The site considered here, on the macrolide export ATP-binding/permease protein MacB, posed a problem of mixed chemistry: its helices, strands and loops set hydrophobic side chains among charged groups and exposed backbone. A nanobody was edited against it one residue at a time, and each design was compared with the incumbent, the best design up to that point. All structures and binding outcomes were computed, not measured.

Target sequence: MEHLIELKDVYKIYQMGDETVHALDGVSLTIDQGEFVAIVGSSGSGKSTAMNIIGCLDVPTTGTYHLGGIDVSTMDDDQQAEIRNKMLGFIFQQYNLIPKLSVLENVELPLLYAGLDAAERRERAMSSLSRVGLRDKCKNLPSQLSGGQQQRVSIARALAGNPSVILADEPTGALDSRTGREVLSFLQKLNREGDTVVLITHDNSIAVRAKRIVRLQDGRIIYDGDARDPRAVVQPEELLGDDESGFDGADAGEGAAV

Starting nanobody sequence: DVQLVESGGGLVQPGGSLRLSCAASGFTISTYDMGWFRQAPGKEREFIGAIFGGGIPGYYAVSEKGRFTISRDNSKNTLYLQMNSLRPEDTAVYYCAASDRPPKIPSSTAEYDYWGQGTLVTVSS

Folding the sequences together gives this model.
């Protein structure tokens, strides 16, 4: 089976005045269909840069990226936009709902670019809203919803296009812990139903809800393995002390390098 | 009765160009996601590129470093593969494929329900 996501020796280098910053410094990573992977790191680790590259919002400086076997590194901006619309579903911390559009209209946005007629777009969007339990809110504006409901709308929007990958960038960062756990449970449910989910977070308590953890530090993968391995995460601060040594899982330093 | 028929293959010298055609019948090409694949002797079937239903024709880059371009003509219900700067290594049987659902992994042959019989391209001096 072809890998769904394949990064090979990916660098992302920014020139910031006289300084050169290696936001990604030799990242190689494969993700297969049906996986649930958390990409984890602190500020400055490269996780946002990795998200942007995987999300086809930015290109590597060097190295290669294949999505579904398509070499995205060789595409122009219009081609990348088409790939984003057809293959990727995005869930953002800030929801990024258009305030002047209804819930239904927000969920329909990805379908406008798919060339579907209005009746088909509406039907798919309503089906996606039913999946997140918000069909009855389809005429509401985002301002009339709780943060948890707004995130469910953003999930429905991400699902509407039937993407190959669901990318969730800090999806609970604007939510209280109970509502955040409900959103995470829904992402786990999507994965059990066969969807591929890539979760980006700085929070170990969120990362452990995935099946696989890929940990970044200074633009490099320092752990890639089963989320249930005690070496995959630092223990949650609320329950135990902050212990960065738990970050160093079995083979993580060496496996992540290759 | 869905059917795909490739044509346009043949013998061409290195550096030359060919345009392959995939004529579709039994469905409307603009509503299906389609791909081009090739199989060299003794090798596995290799993905070249795909084009999504409803999308702008020719916007999926093929993996061959910009030498190949995929497009379609909805009025003729035909998919095309334009191949430039051909090399002996491009010698293969070329296949088009179609799916009535978006392929999750466009490069996977398992994602496509309908296949043509192929057209042979030989690149030799």
């Amino acid at each position: 089976m072809e890998h769904l996501i394949e990064l090979k020796d990916v660098y992302k280098i920014y020139q910031m005045g006289d300084e050169t910053v290696h936001a990604l410094d030799g990242v190689s990573l494969t993700i297969d269909q049906g996986e649930f992977v958390a990409i984890v790191g602190s500020s400055g680790s490269g996780k946002s840069t990795a998200m942007n590259i995987i999300g086809c919002l930015d290109v590597p400086t060097t190295g290669t990226y294949h999505l579904g076997g398509i070499d995205v590194s060789t595409m122009d901006d219009d081609q990348q936009a088409e790939i984003r619309n057809k293959m990727l579903g995005f869930i953002f911390q800030q929801y990024n709902l258009i305030p002047k559009l209804s819930v239904l209209e927000n969920v329909e946005l990805p379908l406008l670019y798919a060339g579907l007629d209005a009746a088909e777009r509406r039907e798919r969007a309503m089906s996606s809203l039913s999946r997140v339990g918000l069909r009855d809110k389809c005429k509401n504006l985002p301002s009339q919803l709780s943060g948890g409901q707004q995130q469910r709308v953003s999930i429905a929007r991400a699902l509407a296009g039937n993407p190959s990958v669901i990318l969730a960038d800090e999806p609970t960062g604007a939510l209280d812990s109970r509502t955040g756990r409900e959103v995470l449970s829904f992402l786990q449910k999507l994965n059990r139903e066969g969807d591929t989910v890539v979760l980006i977070t700085h929070d170990n308590s969120i990362a452990v809800r995935a099946k696989r953890i890929v940990r970044l530090q200074d633009g490099r993968i320092i752990y890639d393995g089963d989320a249930r391995d005690p070496r995959a995460v630092v223990q949650p601060e609320e329950l135990l002390g902050d212990d960065e040594s738990g970050f160093d899982g079995a083979d993580a330093g060496e496996g992540a390098a290759v | 009765d869905v059917q795909l028929v490739e044509s346009g293959g043949g013998l061409v010298q290195p550096g030359g160009s060919l345009r392959l055609s995939c004529a579709a019948s039994g469905f409307t090409i603009s509503t299906y996601d389609m791909g081009w694949f090739r199989q060299a002797p003794g090798k596995e079937r290799e993905f070249i590129g795909a084009i999504f239903g409803g999308g702008i024709p020719g916007y999926y880059a093929v993996s061959e470093k910009g030498r190949f371009t995929i497009s379609r003509d909805n009025s003729k219900n035909t998919l095309y593969l334009q191949m430039n700067s051909l090399r002996p290594e491009d010698t293969a049987v070329y296949y088009c494929a179609a799916s009535d659902r978006p392929p999750k992994i466009p490069s996977s042959t398992a994602e496509y329900d309908y296949w043509g019989q192929g057209t042979l391209v030989t690149v030799s001096s």

## Valine at 52

The first edit was F to V at position 52, in CDR2, where the phenylalanine rested against target K86. Predicted binding trailed far behind that of the starting design. No reliable pose emerged, perhaps because a short, branched side chain could not replace the ring's surface.

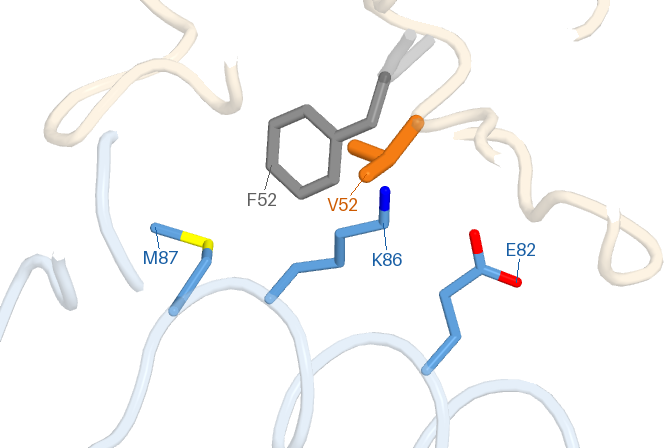
F to V at position 52, with the old side chain gray, the new one orange, and target E82, K86 and M87 blue. In every panel, a dashed line is a polar contact in that particular model; a bond that most other predictions lack is treated as absent in the text.

## Asparagine at 107

Binder S107, in CDR3, hydrogen-bonded to the target G68 backbone through both its main chain and its hydroxyl, and lay against G69. With S to N at position 107, the design behaved as a severely compromised binder in the prediction. It could not be placed confidently, suggesting little room beside this glycine loop.

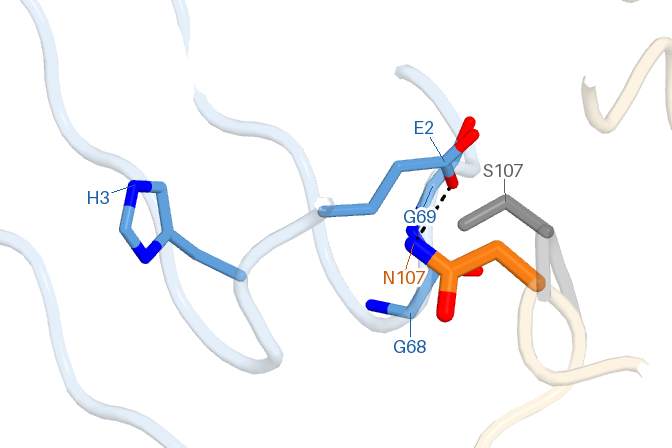
S to N at position 107, with target E2, H3, G68 and G69.

## Threonine at 107

The same loop-bound serine was edited through S to T at position 107, and predicted affinity fell. Threonine kept the side-chain bond to target G68 and the G69 contact, but lost the main-chain bond. Binder F47 left target G69 and I70, while binder Y59 reached I70. The added methyl probably shifted the fit.

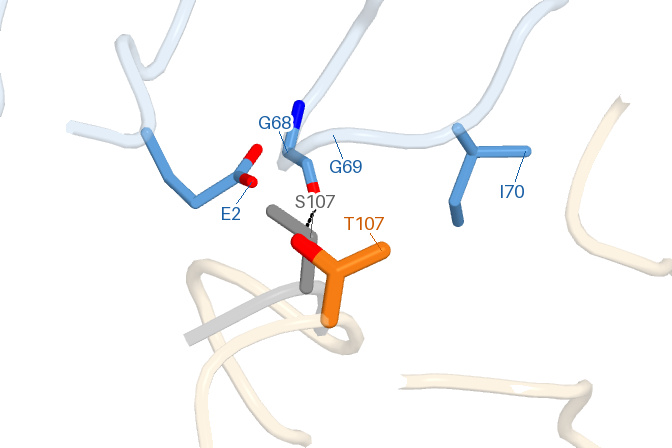
S to T at position 107, with target E2, G68, G69 and I70.

## Aspartate at 52

F to D at position 52 replaced the ring beside target K86 with a carboxylate. Modelled affinity after this edit was reduced. D52 formed a salt bridge with K86, but binder G53 lost its backbone hydrogen bond to that lysine. Charge pairing apparently compensated only partly for the ring.

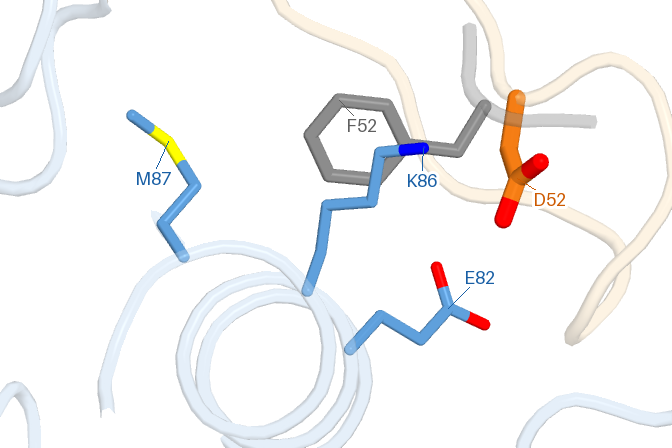
F to D at position 52, with target E82, K86 and M87.

## Tyrosine at 107

S to Y at position 107 put a phenol where serine had met target G68 and G69. Computed binding fell far short of the incumbent's, and no dependable pose was found. All three replacements were larger than serine, consistent with a size limit.

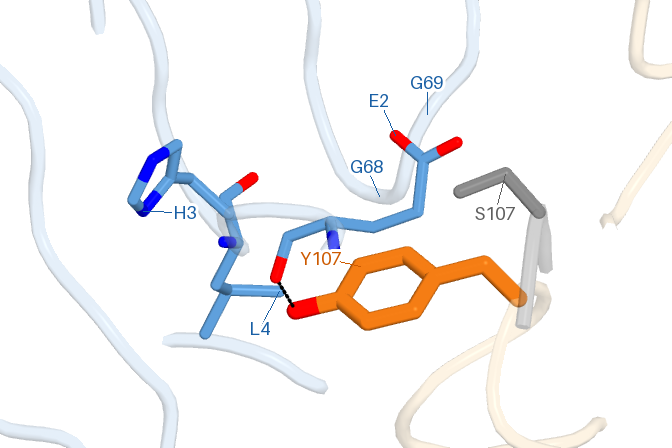
S to Y at position 107, with target E2, H3, L4, G68 and G69.

## Phenylalanine at 59

Y to F at position 59 removed the hydroxyl from a CDR2 ring touching target D78 and Q79. The design was predicted to be an improved binder and became the incumbent. F59 contacted target I70, M75, Q79, E82 and I83, and binder Y60 gained a main-chain hydrogen bond with target D71. Without its hydroxyl, the ring could probably settle into this largely hydrophobic patch.

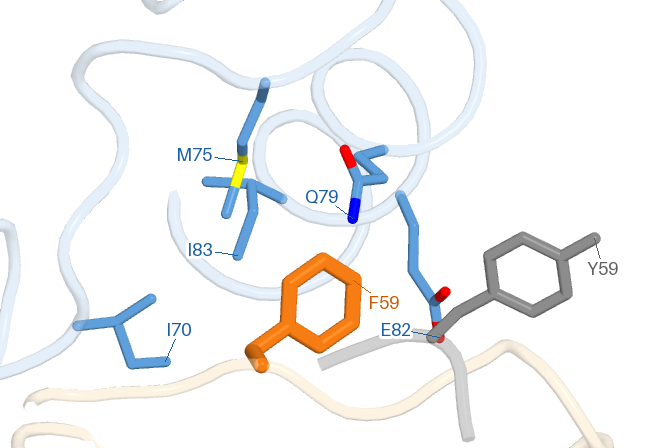
Y to F at position 59, with the old binder overlaid on the new pose beside target I70, M75, Q79, E82 and I83.

## Leucine at 105

Binder I105, in CDR3, sat against target L4, Q33 and G68. With I to L at position 105, expected affinity fell sharply. Leucine only grazed those residues and S164. Binder K104 gained contact with target P163, but binder F47, Y60 and P106 each lost an interaction. Because the two side chains are isomers, branching was the likely cause.

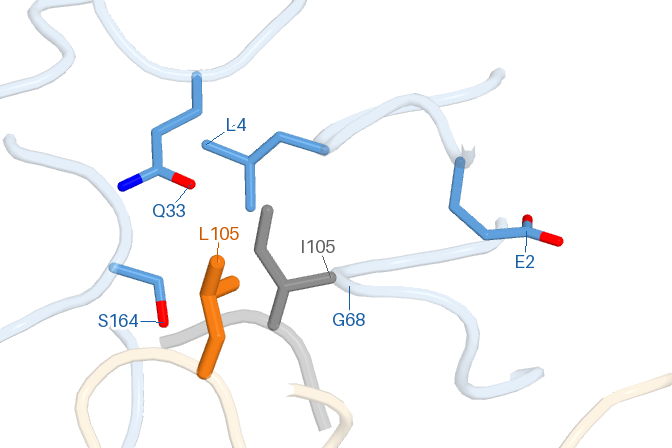
I to L at position 105, with target E2, L4, Q33, G68 and S164.

## Tyrosine at 52

F to Y at position 52 added a hydroxyl to a ring that now contacted target E82, I83, K86 and M87. Predicted affinity was greatly reduced. No credible pose remained; the hydroxyl may have clashed or been buried without a partner.

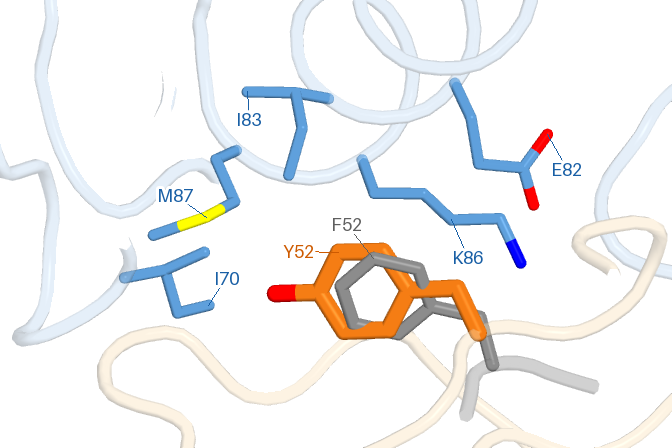
F to Y at position 52, with target I70, E82, I83, K86 and M87.

## Lysine at 52

F to K at position 52 offered a flexible cation to the same four helical target residues. Modelled binding lagged far behind the incumbent's. The pose was uncertain, but loss of the ring and repulsion from target K86 were plausible causes.

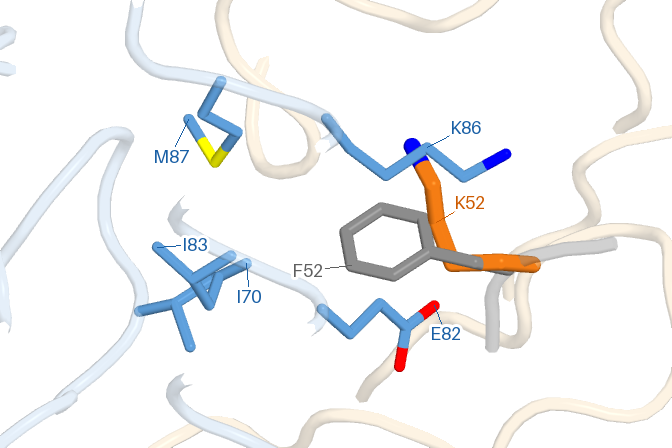
F to K at position 52, with target I70, E82, I83, K86 and M87.

## Glycine at 33

D to G at position 33 removed a CDR1 carboxylate that only brushed target K86. The design was computed to be a badly compromised binder, with no reliable pose. So slight a contact did not explain this, although longer-range attraction or loop stiffness may have mattered.

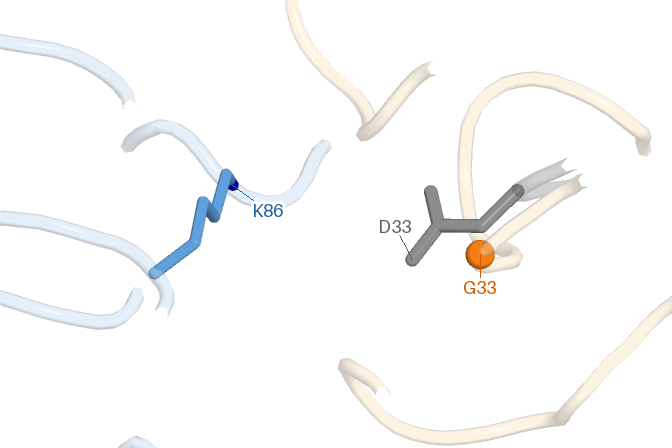
D to G at position 33, with target K86.

## Methionine at 103

Binder P103, in CDR3, made marginal contact with target S164. Following P to M at position 103, predicted affinity held roughly steady, and the edit was not kept. Methionine likewise scarcely reached S164, suggesting a peripheral position. Target E82 exchanged contact with binder F52 for binder P57.

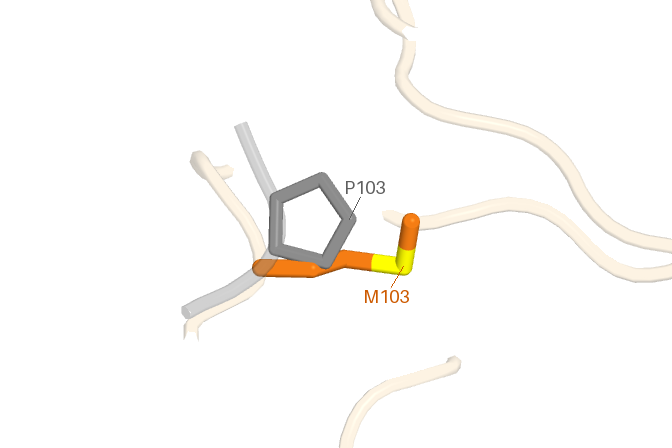
P to M at position 103, with no target residue near enough to be drawn.

## Serine at 53

G to S at position 53 added a side chain where CDR2 lightly touched target E82 and K86. Expected affinity improved, and this design became the incumbent. S53 hydrogen-bonded to K86 through both backbone and hydroxyl, probably securing the lysine more firmly.

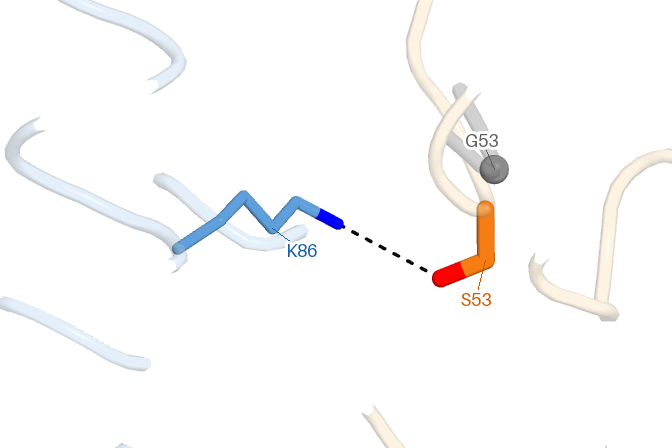
G to S at position 53, with target K86.

## Leucine at 59

F to L at position 59 replaced the ring lying on target I70, M75, Q79, E82 and I83. Predicted binding trailed that of the incumbent. Leucine made no persistent target contact, and binder V62 parted from target H66. Hydrophobicity without a ring's reach and flat face appeared insufficient.

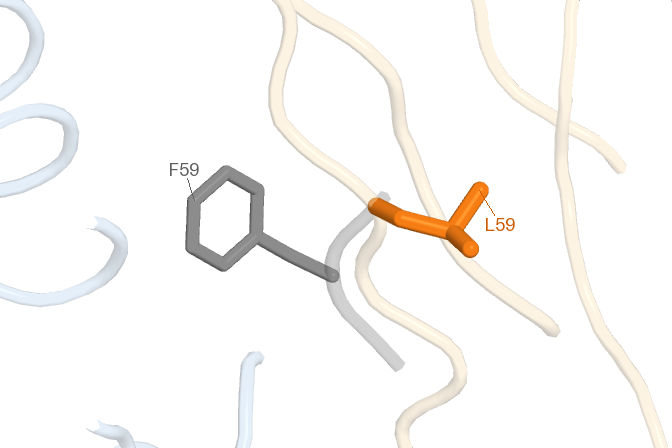
F to L at position 59, with the old binder overlaid on the new pose and no target residue near enough to be drawn.

## Histidine at 59

F to H at position 59 presented a polar ring to the same patch. In the model, this design behaved about like the incumbent, which was retained. Histidine contacted target I70, M75, Q79 and I83 and hydrogen-bonded to E82, which may have offset its lower hydrophobicity.

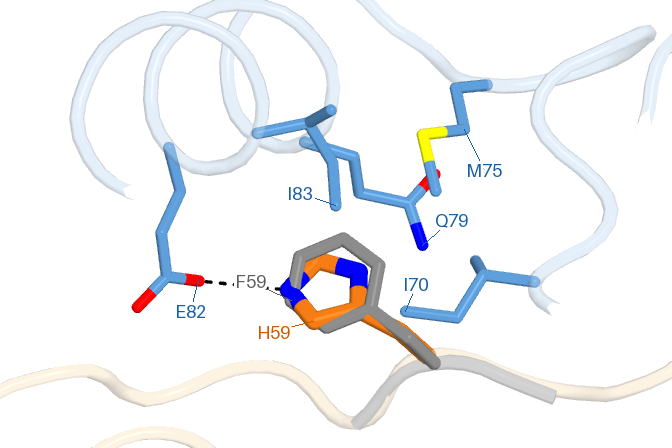
F to H at position 59, with target I70, M75, Q79, E82 and I83.

## Serine at 106

Binder P106, in CDR3, lay against target G68, I70 and M87. Through P to S at position 106, computed affinity dropped steeply. Serine made a main-chain bond with G68 and still touched I70, but lost M87. Binder F52 gained target I70, and binder I105 lost target Q33. The new bond apparently could not repay the missing nonpolar surface.

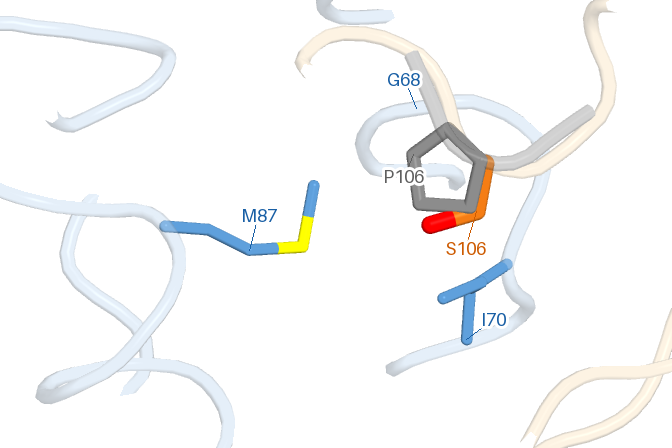
P to S at position 106, with target G68, I70 and M87.

## Tyrosine at 106

P to Y at position 106 put an aromatic ring where proline had met those same three target residues. Predicted affinity improved, and the edit was kept. Tyrosine made the main-chain bond with target G68 while holding both I70 and M87, suggesting that packing mattered more than proline's rigidity.

Elsewhere, binder D33 gained a salt bridge with target K86, binder F52 moved from target M87 to I70, and the binder A61 backbone bonded to target H66. Binder S53 lost its backbone bond to K86, and binder V62 its contact with H66.

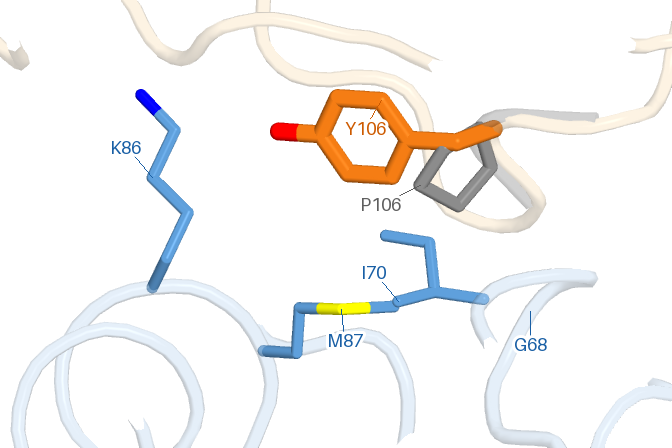
P to Y at position 106, with target G68, I70, K86 and M87.

## The resulting design

The best design combined Y to F at position 59, G to S at position 53 and P to Y at position 106. Its predicted binding far surpassed that of the starting nanobody, and its interface was modelled with confidence.

Final sequence: DVQLVESGGGLVQPGGSLRLSCAASGFTISTYDMGWFRQAPGKEREFIGAIFSGGIPGFYAVSEKGRFTISRDNSKNTLYLQMNSLRPEDTAVYYCAASDRPPKIYSSTAEYDYWGQGTLVTVSS

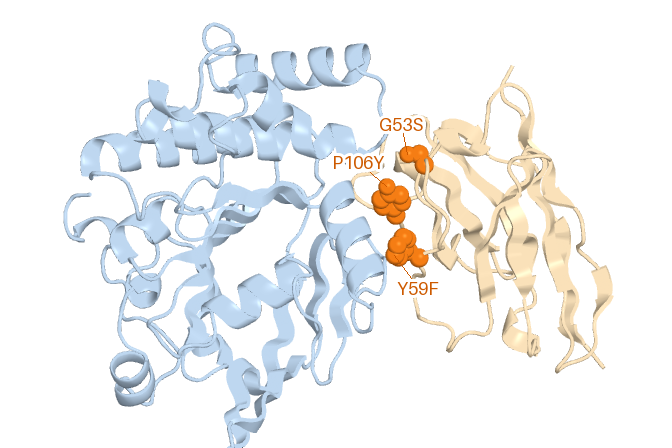
The final complex, with the target pale blue, the binder pale orange and the side chains that differ from the start as orange spheres.

## What the predictions favored

In CDR2, the predictions favored two rings against the target helix and neighboring I70: phenylalanine at binder position 52, and phenylalanine or histidine at 59. Around target K86, they favored polar partners, with aspartate at binder position 33 and serine at 53.

In CDR3, they favored isoleucine at 105 against target L4, a residue at 106 able to cover target I70 and M87 (tyrosine was the best tried), and a small serine at 107 bonded to the target's glycine loop. Position 103 tolerated methionine without benefit.

The predictions argued against losing either CDR2 ring or giving it a hydroxyl, placing a charge at 52, removing the side chain at 33, moving the branch at 105, shrinking 106 to serine, or enlarging 107.